The target is rice phosphopantothenate--cysteine ligase 2 (Oryza sativa subsp. japonica).

Target sequence: MAADPTTGGGEAESFFRAAPPLRDQDRVAGDLADFVARHSGSGGGGRLAGVVCVTSGGTTVPLEQRCVRYIDNFSSGQRGAASTEYFLKAGYAVIFIYRRGSKQPYCRFLPEDSFLDLFELGEESDIQVPESHAAVVKTAIRNYRKAIDEGLLLKLPFTTIFEYLQLLQMVGTAMNCLGRQGMFYLAAAVSDFYVPWESMAKHKIESASGPLNMQLNQVPKMLFILRKQWAPSAFCVSFKLETDPDILLQKAEAALRKYGMNVVVANELANYKDVVVMVTSNGRTTVRRPSKEDDVEEQLIDLLVEMHSEHIMQLNQDVHKLT

Starting nanobody, numbered sequentially along the chain: EVQLVESGGGVVQPGGSLRLSCAASGFTFSTYALYWYRQAAGIERELIASIYRGGYTNYVDSVKGRFTISRDNSENTMYLQMNSLRAEDTGLYYCATPYWLSGKYTDYWGQGTLVTVSS

A model of the two together, with the target as the first chain:
């Protein structure tokens, strides 16, 4: 009987052992257990909906234990926020692991620098939404309140690579009991390197000391661990973003095989809002938005839901291999 | 140190009842999911029941309606009430939890308690 043959602790074990404690771990663990149990379903009661973990935004790598400086893998969170809206529309329950300050579901239209433009004072100083925004704001409120009040959306914030991976481990493990009904939609921009917590200076590093030398360790390949250990039956979707279209699909196909992903979504940096290519073991499917006013995520999610439905049903054509 | 200790196993006639207990220590019992597994001779362990923080439960089809999982957070103890026992229920019964401590994932298991259903 083989446990992991690297019993002295793999890179993943070392990473988690060295990580600072996740704030609110017990509350997060409880919220996950309740959320998963609500949606694991008696087999007879509901539509065949899935539970999806959407990751969104970018991780930071702290450079000091008690400072504000960090290396940022920037992402606005647009892909994850939009996708969450479409997963919810499709009848999924969503666990949304997101970078603090990134785009949020149903709030993507909000003007960042002019938030007060959404409001005006009416009679007797009543707060109102101008007619020009009323329909959009009403729809956003209605959809958001439904998702929260019906227990369909669980939001888990992160900032650092440590928080992200600790949350991913917790969610992956909690969703394992869902088997094939679980999906991972891993759209977050995740750092490839980190500074080990115990190696960090406790206080701000002063720039007047000359060149800064830091040891960066590779972040463990958590997609591999997710697929092999935490949730092996789940439907897994990952993303590749490249500037060079000539190598993009080659890298997406390599990632599909290397990590055992069900789908790798390939994006070119220049046009990622307009077109994506879904890479599967069965080939490639190009998804284009009809116009600049549409989200590419709408059709992308529709196709992923269809593929996930097939994954859940798992055709049993050849359990008895044809002889 | 996380510990799980099962008790309550024994010999029982078909149609009879047993109540298994799993006493837990060394972790924040009330916040974690807990599981019962069963292992018949020569067969891999099978998850048969689970209970979550919110009190939600799941069962494998073969025990639905006959087995009831419950927990008492004040006593740090999980239970499995087994009614209408059948010969195929014979096996070792384990409790388990996947516990998170200081950023480390670990599966903890009890040593098992034997249930024998025989005429």
């Amino acid at each position: 009987m083989a446990a992991d043959p690297t019993t002295g602790g793999g890179e993943a074990e070392s990473f988690f052992r060295a990580a600072p404690p996740l704030r609110d771990q017990d509350r997060v663990a409880g919220d996950l257990a309740d959320f998963v149990a609500r949606h694991s379903g008696s087999g007879g009661g509901g539509r065949l909906a899935g539970v999806v973990c959407v990751t969104s935004g970018g991780t930071t790598v702290p450079l000091e234990q008690r400072c504000v400086r960090y290396i940022d893998n920037f992402s606005s969170g647009q892909r994850g926020a939009a996708s969450t809206e479409y997963f919810l529309k499709a009848g999924y329950a969503v666990i949304f692991i997101y970078r603090r300050g990134s785009k949020q579901p149903y709030c993507r239209f909000l003007p960042e620098d002019s938030f007060l433009d959404l409001f005006e004072l009416g009679e007797e100083s009543d707060i109102q939404v101008p007619e020009s925004h009323a329909a959009v704001v009403k729809t956003a409120i209605r959809n958001y309140r439904k998702a929260i009040d019906e227990g369909l959306l669980l939001k888990l914030p992160f900032t650092t690579i440590f928080e992200y991976l600790q949350l991913l481990q917790m969610v992956g493990t909690a969703m394992n009991c869902l088997g094939r009904q679980g999906m991972f939609y891993l759209a977050a921009a995740v750092s490839d390197f980190y500074v080990p917590w115990e190696s960090m200076a406790k206080h701000k590093i002063e720039s007047a000391s000359g060149p800064l030398n830091m040891q960066l360790n590779q972040v463990p390949k958590m997609l591999f661990i997710l697929r092999k250990q935490w949730a092996p039956s789940a439907f897994c979707v990952s993303f590749k973003l490249e500037t060079d279209p000539d190598i993009l699909l080659q890298k997406a196909e390599a990632a599909l095989r290397k990590y055992g992903m069900n789908v790798v979504v390939a994006n070119e940096l220049a046009n990622y809002k307009d077109v994506v290519v879904m890479v599967t073991s069965n080939g490639r499917t190009t998804v284009r938005r009809p116009s600049k006013e549409d989200d590419v995520e709408e059709q992308l999610i529709d196709l992923l839901v269809e593929m996930h439905s097939e994954h859940i049903m798992q055709l049993n054509q050849d359990v008895h291999k044809l002889t | 140190e996380v510990q799980l200790v099962e008790s309550g196993g024994g010999v029982v006639q078909p149609g009879g009842s047993l109540r298994l207990s799993c006493a837990a220590s060394g972790f924040t019992f009330s916040t974690y999911a807990l599981y019962w597994y069963r292992q018949a001779a020569g067969i891999e362990r099978e998850l048969i029941a689970s209970i979550y923080r919110g009190g939600y439960t799941n069962y494998v089809d073969s025990v639905k309606g006959r087995f009831t999982i419950s927990r008492d957070n004040s006593e740090n103890t999980m239970y499995l009430q087994m009614n209408s026992l059948r010969a195929e229920d014979t096996g070792l019964y384990y409790c388990a939890t996947p516990y998170w401590l200081s950023g480390k994932y670990t599966d903890y298991w009890g040593q098992g308690t034997l249930v024998t259903v025989s005429s």

All structures and binding effects here are computed rather than measured, and may be mistaken.

## Candidate 1

The starting nanobody, the first template, has no reliably modelled position on the target. What happens on swapping its Tyr52 to Trp, Tyr56 to Ser (both CDR2) and Thr106 to Glu (CDR3)?

Prediction: The candidate is an equally poor predicted binder. It still cannot be placed with confidence, and the template stays.

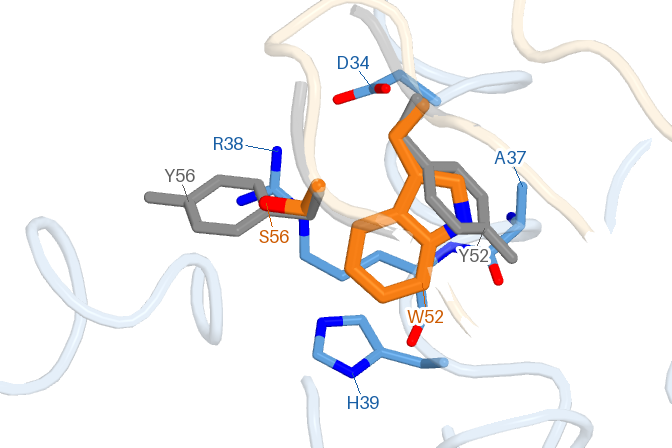
Tyr52 to Trp and Tyr56 to Ser, with old side chains (gray) overlaid on the new pose (orange side chains) near target Asp34, Ala37, Arg38 and His39 (blue). Only one of the repeated predictions is pictured each time, with dashes for its possible hydrogen bonds; the text counts only contacts that most of the models share.

## Candidate 2

With no dependable contacts to start from, how does the template respond to Ala33 to Gly in CDR1, plus Tyr56 to Ser and Thr106 to Glu?

Prediction: Predicted affinity increases greatly, and this becomes the template. The Gly33 backbone hydrogen-bonds to target Asp34, Ser56 grazes target Arg38, and Glu106 makes no lasting contact. Glycine may help CDR1 settle against the target helix, although no swap is tested alone.

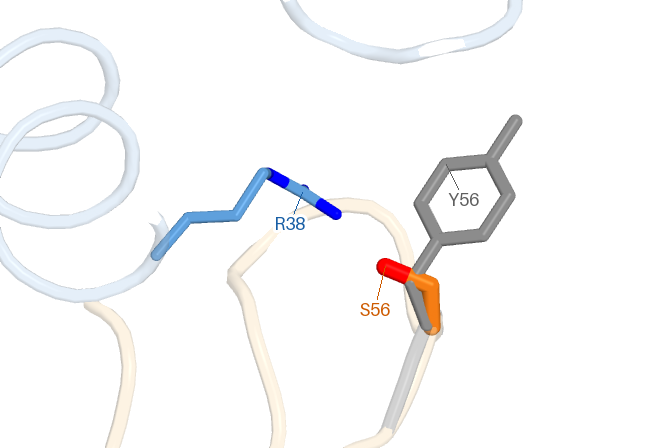
Tyr56 to Ser near target Arg38, with the old binder overlaid on the new pose.

## Candidate 3

Binder Gly33 bonds to target Asp34, while Asp107 in CDR3 has no regular partner on the target. What follows from Gly33 to Ala with Asp107 to Tyr?

Prediction: By the model, this candidate is far less likely to bind, and it is dropped. It has no trustworthy pose, and either swap could be responsible.

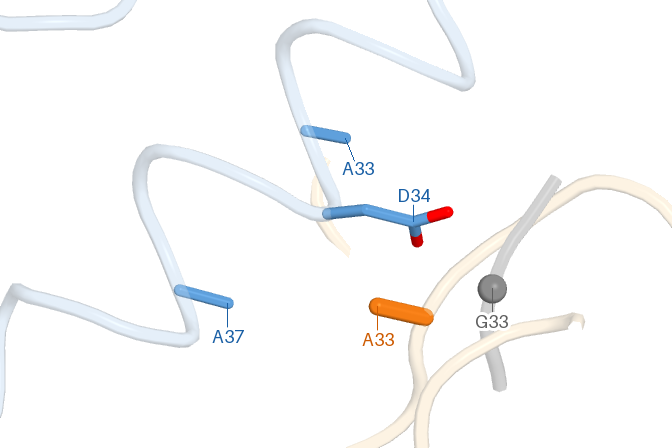
Gly33 to Ala beside target Ala33, Asp34 and Ala37.

## Candidate 4

Suppose Gly33 to Ala, at the contact with target Asp34, is paired instead with Asp107 to Gln, which removes a noncontacting charge without adding a ring. How does the binder fare?

Prediction: It is again a much poorer predicted binder than the template, with no reliable placement. Suspicion falls on the shared alanine, but both candidates also lose Asp107.

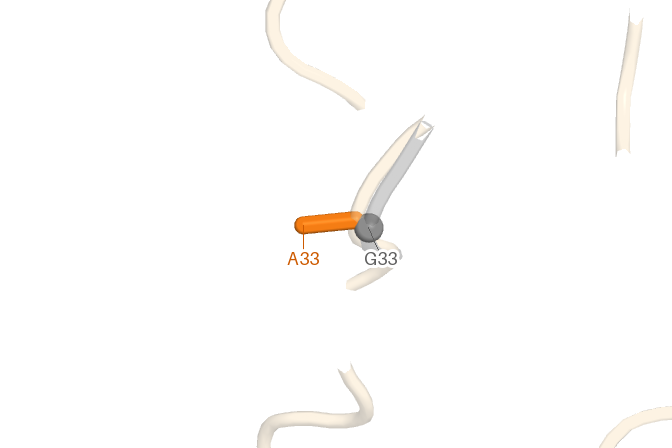
Gly33 to Ala, with the old binder overlaid on the new pose and no target residue near enough to draw.

## Candidate 5

Thr31 in CDR1 brushes target Asp26 and Gly30, while Gly55 and Asn58 in CDR2 make no consistent contact. What is the effect of Thr31 to Arg, Gly55 to Lys and Asn58 to Lys?

Prediction: The set is predicted to be strongly deleterious and is discarded. The pose becomes uncertain. Three added positive charges may sit badly near a helix carrying target Arg27 and Arg38.

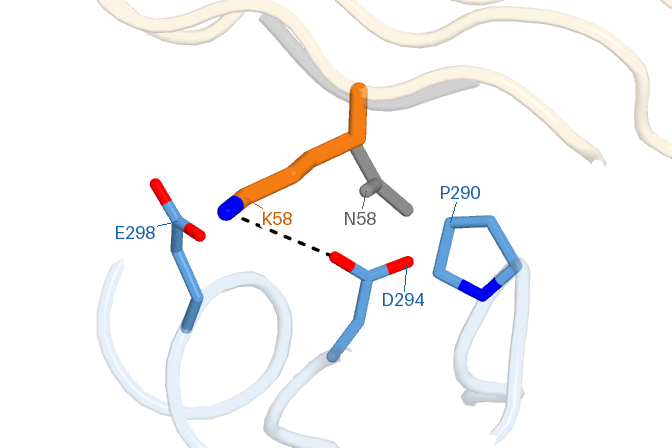
Asn58 to Lys near target Pro290, Asp294 and Glu298, with the old binder overlaid on the new pose.

## Candidate 6

Tyr99 in CDR3 has no stable target contact, whereas binder Gly33 has its bond to target Asp34. What comes of Gly33 to Ala with Tyr99 to Phe?

Prediction: Predicted affinity decreases sharply, no convincing pose remains, and the template stands. Asp107 is intact this time, which strengthens the case against alanine at binder position 33 without revealing a mechanism.

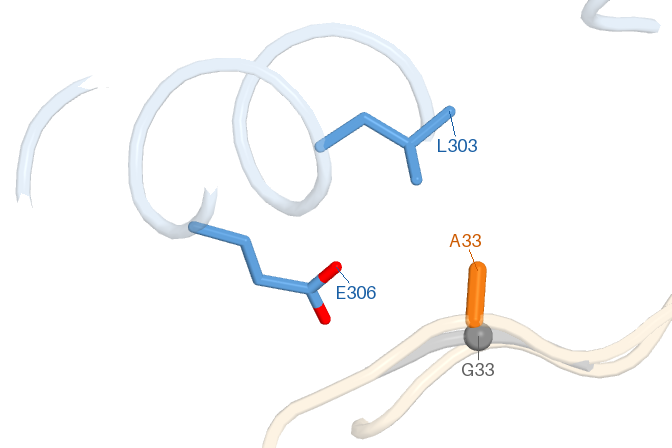
Gly33 to Ala near target Leu303 and Glu306, with the old binder overlaid on the new pose.

## Candidate 7

In CDR1, Ser30 lacks a steady partner and Thr31 lightly touches target Asp26 and Gly30. What do Ser30 to Asp and Thr31 to Arg do together?

Prediction: The candidate is predicted to bind far more weakly, cannot be reliably placed, and is set aside. Net charge is unchanged, so the trouble may be local, perhaps the long Arg31 shared with candidate 5.

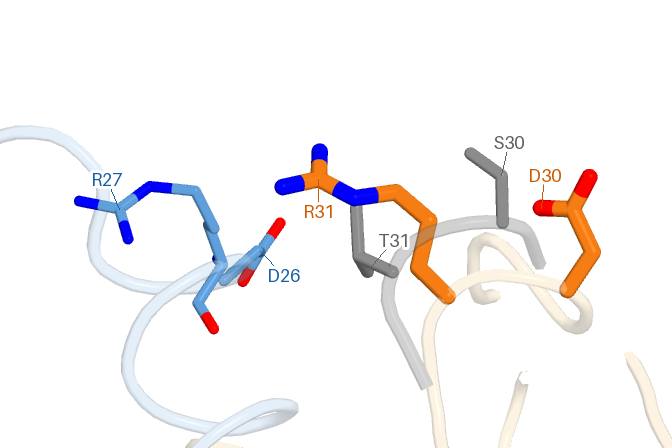
Thr31 to Arg and Ser30 to Asp beside target Asp26 and Arg27.

## Candidate 8

Binder Tyr52 rests against target Asp34 and Arg38. Tyr105 in CDR3 lies among target Ala29, Leu32, Ala33, Met170 and Ala174, hydrogen-bonding to the Ala29 backbone. How do Tyr52 to Phe and Tyr105 to Trp fare?

Prediction: The result is a better predicted binder and the new template. Phe52 keeps the same neighbours. Trp105 loses the bond to Ala29 but retains the packing, extends it to target Thr173, and hydrogen-bonds to Thr173 and the Met170 backbone. Its larger ring plausibly fills this mostly nonpolar patch between helices more fully, though the two swaps are not separated here.

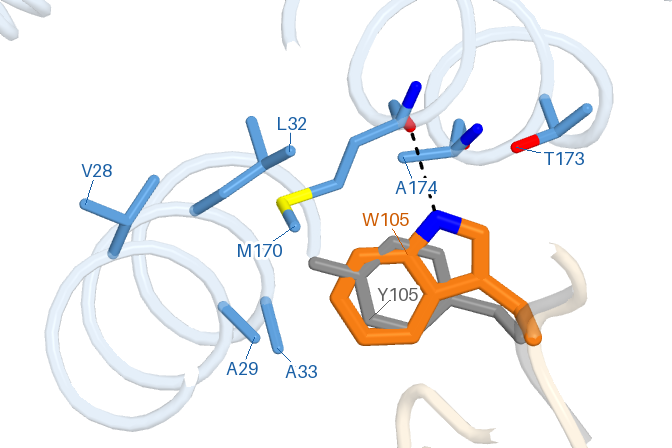
Tyr105 to Trp among target Val28, Ala29, Leu32, Ala33, Met170, Thr173 and Ala174.

## Candidate 9

Binder Thr31 now just reaches target Gly30, and Phe52 leans on target Asp34 and Arg38. What results from Thr31 to Arg with Phe52 to Trp?

Prediction: Binding becomes far less likely by the model, with no dependable pose, so neither swap is kept. Arg31 has now accompanied three large setbacks, but tryptophan may also be too bulky at position 52.

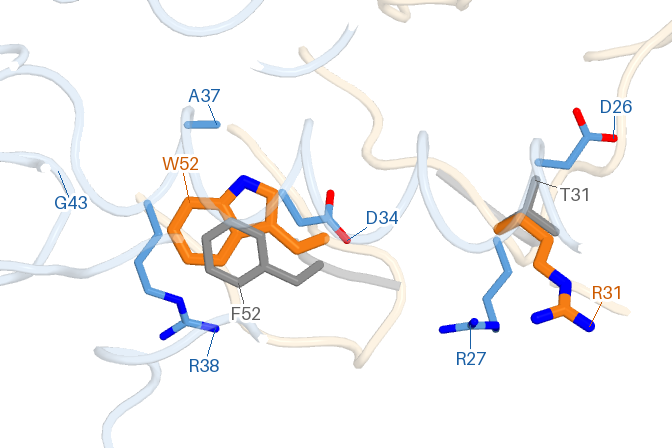
Phe52 to Trp and Thr31 to Arg with target Asp26, Arg27, Asp34, Ala37, Arg38 and Gly43.

## Candidate 10

Binder Gly33 meets target Asp34 through a backbone hydrogen bond, and Gly54 in CDR2 has no persistent contact. What happens with Gly33 to Val and Gly54 to Asp?

Prediction: This candidate is predicted to bind much more tightly and becomes the template. Val33 packs against target Asp34 and Ala37, and Asp54 forms a salt bridge with target Arg38.

The pose also shifts. Binder Thr28 gains two hydrogen bonds to target Asp26, and binder Thr31 settles onto target Gly30. Binder Tyr35, Arg53 and Trp100 lose their packing against target Ala37, Gly30 and Ala29, respectively.

Charge pairing, added packing and the shift could all contribute. Since valine fits here, simple lack of room is an unconvincing explanation for the alanine results.

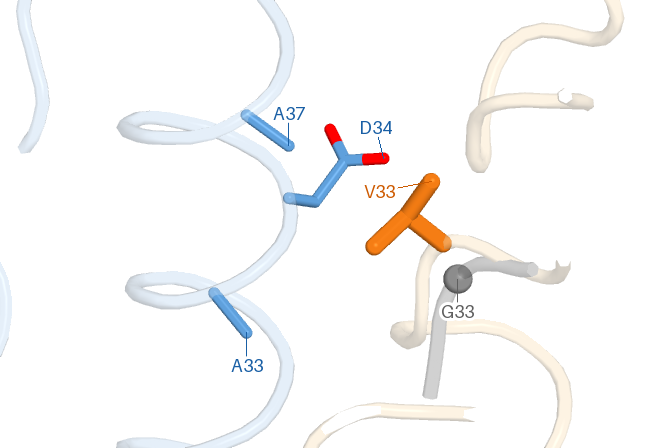
Gly33 to Val beside target Ala33, Asp34 and Ala37.

## Candidate 11

Binder Phe52 now lies against target Asp34, Ala37 and Arg38. What does restoring a hydroxyl, with Phe52 to Tyr alone, do?

Prediction: The swap is predicted to be roughly neutral, and the template keeps Phe52. Tyrosine covers the same residues, while binder Trp100 regains contact with target Ala29. The hydroxyl seems to matter little, which points to Trp105 as the source of the gain in candidate 8, although the pose has since moved.

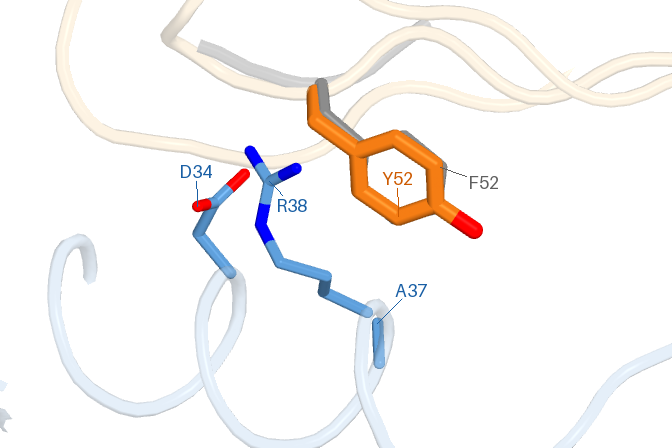
Phe52 to Tyr beside target Asp34, Ala37 and Arg38.

## Candidate 12

Binder Asn58 skims target Ser42, while Leu101 and Ser102 in CDR3 have no lasting contacts. What is the effect of Asn58 to Lys, Leu101 to Lys and Ser102 to Glu?

Prediction: Predicted affinity is about unchanged, and the template stays. Lys58 only brushes target Ala37, Arg38 and Ser40, and the CDR3 pair remains unengaged. Binder Tyr37 gains a hydrogen bond to the backbone of target Thr323, without evident benefit. The swapped positions are probably too peripheral to matter much.

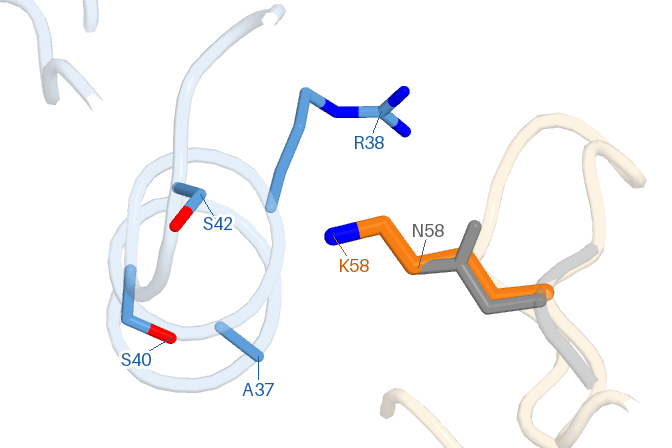
Asn58 to Lys near target Ala37, Arg38, Ser40 and Ser42.

## Candidate 13

In the current template, Ser56 hydrogen-bonds to target Arg38. How does Ser56 to Thr, which adds a methyl group, affect the binder?

Prediction: By the model it is about as likely to bind, and Ser56 is retained. Thr56 makes only glancing contact with Arg38, suggesting that the hydrogen bond contributes little.

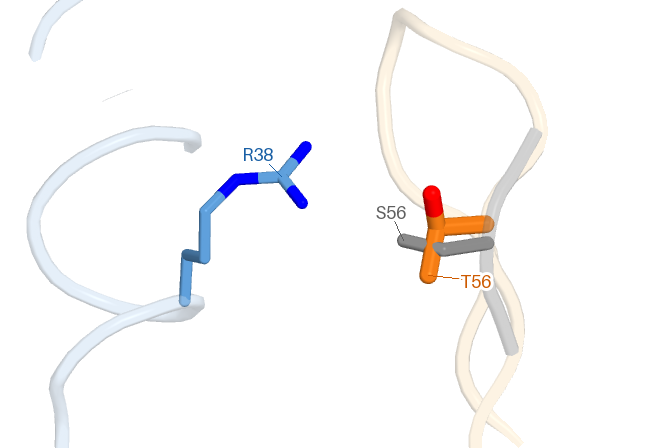
Ser56 to Thr beside target Arg38.

## Candidate 14

Binder Phe52 covers target Asp34, Ala37 and Arg38, binder Asn58 grazes target Ser42, and Leu101 has no steady partner. What comes of combining Phe52 to Tyr, Asn58 to Lys and Leu101 to Lys?

Prediction: Predicted affinity decreases slightly, and the swaps are not adopted. Tyr52 keeps the packing and hydrogen-bonds to the backbone of target Ala37, Lys58 bonds to the backbones of target Arg38 and Ser40, and Val33 gains contact with target Ala33. However, binder Thr31 and Tyr32 lose packing against target Gly30 and Ala29, respectively. Those CDR1 losses may outweigh the new bonds, which must compete with water.

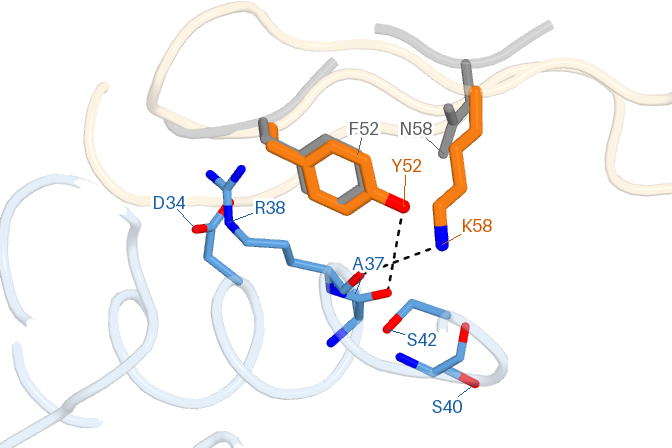
Phe52 to Tyr and Asn58 to Lys near target Asp34, Ala37, Arg38, Ser40 and Ser42.

## What the predictions favor

The best design is candidate 10, a far better predicted binder than the start, with a confidently modelled interface. It carries Ala33 to Val, Tyr52 to Phe, Gly54 to Asp, Tyr56 to Ser, Tyr105 to Trp and Thr106 to Glu.

Final sequence: EVQLVESGGGVVQPGGSLRLSCAASGFTFSTYVLYWYRQAAGIERELIASIFRDGSTNYVDSVKGRFTISRDNSENTMYLQMNSLRAEDTGLYYCATPYWLSGKWEDYWGQGTLVTVSS

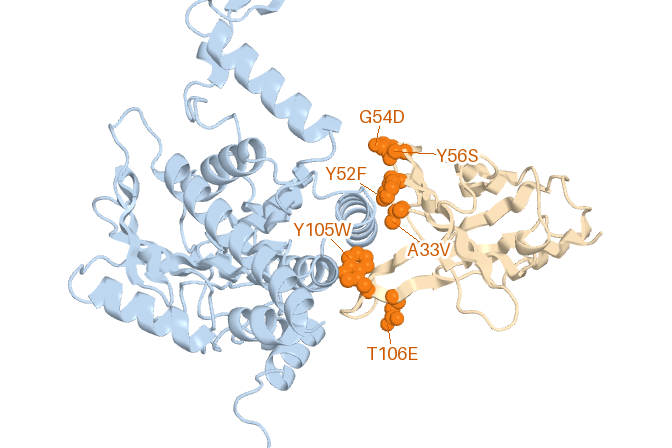
The whole final complex, with the target pale blue, the binder pale orange and side chains that differ from the start as orange spheres.

The predictions favor a binder that follows the target helix from Gln25 to Arg38 and complements its charges. In CDR1, Thr28 and Tyr32 hydrogen-bond to target Asp26, while compact Thr31 and Val33 lie against the helix. In CDR2, Arg53 pairs with target Asp31 and Asp34, acidic Asp54 pairs with target Arg38, and either Phe or Tyr supplies a packing ring at position 52. In CDR3, the large aromatic Trp100 and Trp105 span this helix and the neighbouring one around target Met170.

Binder positions 56, 58, 101 and 102 appear fairly tolerant, but extra hydrogen bonds at the edge do not seem worth losing CDR1 packing. The predictions argue against Arg31, Ala33 and Trp52 in the binder: none is tested alone, but each appears only in designs that cannot be reliably placed on the target.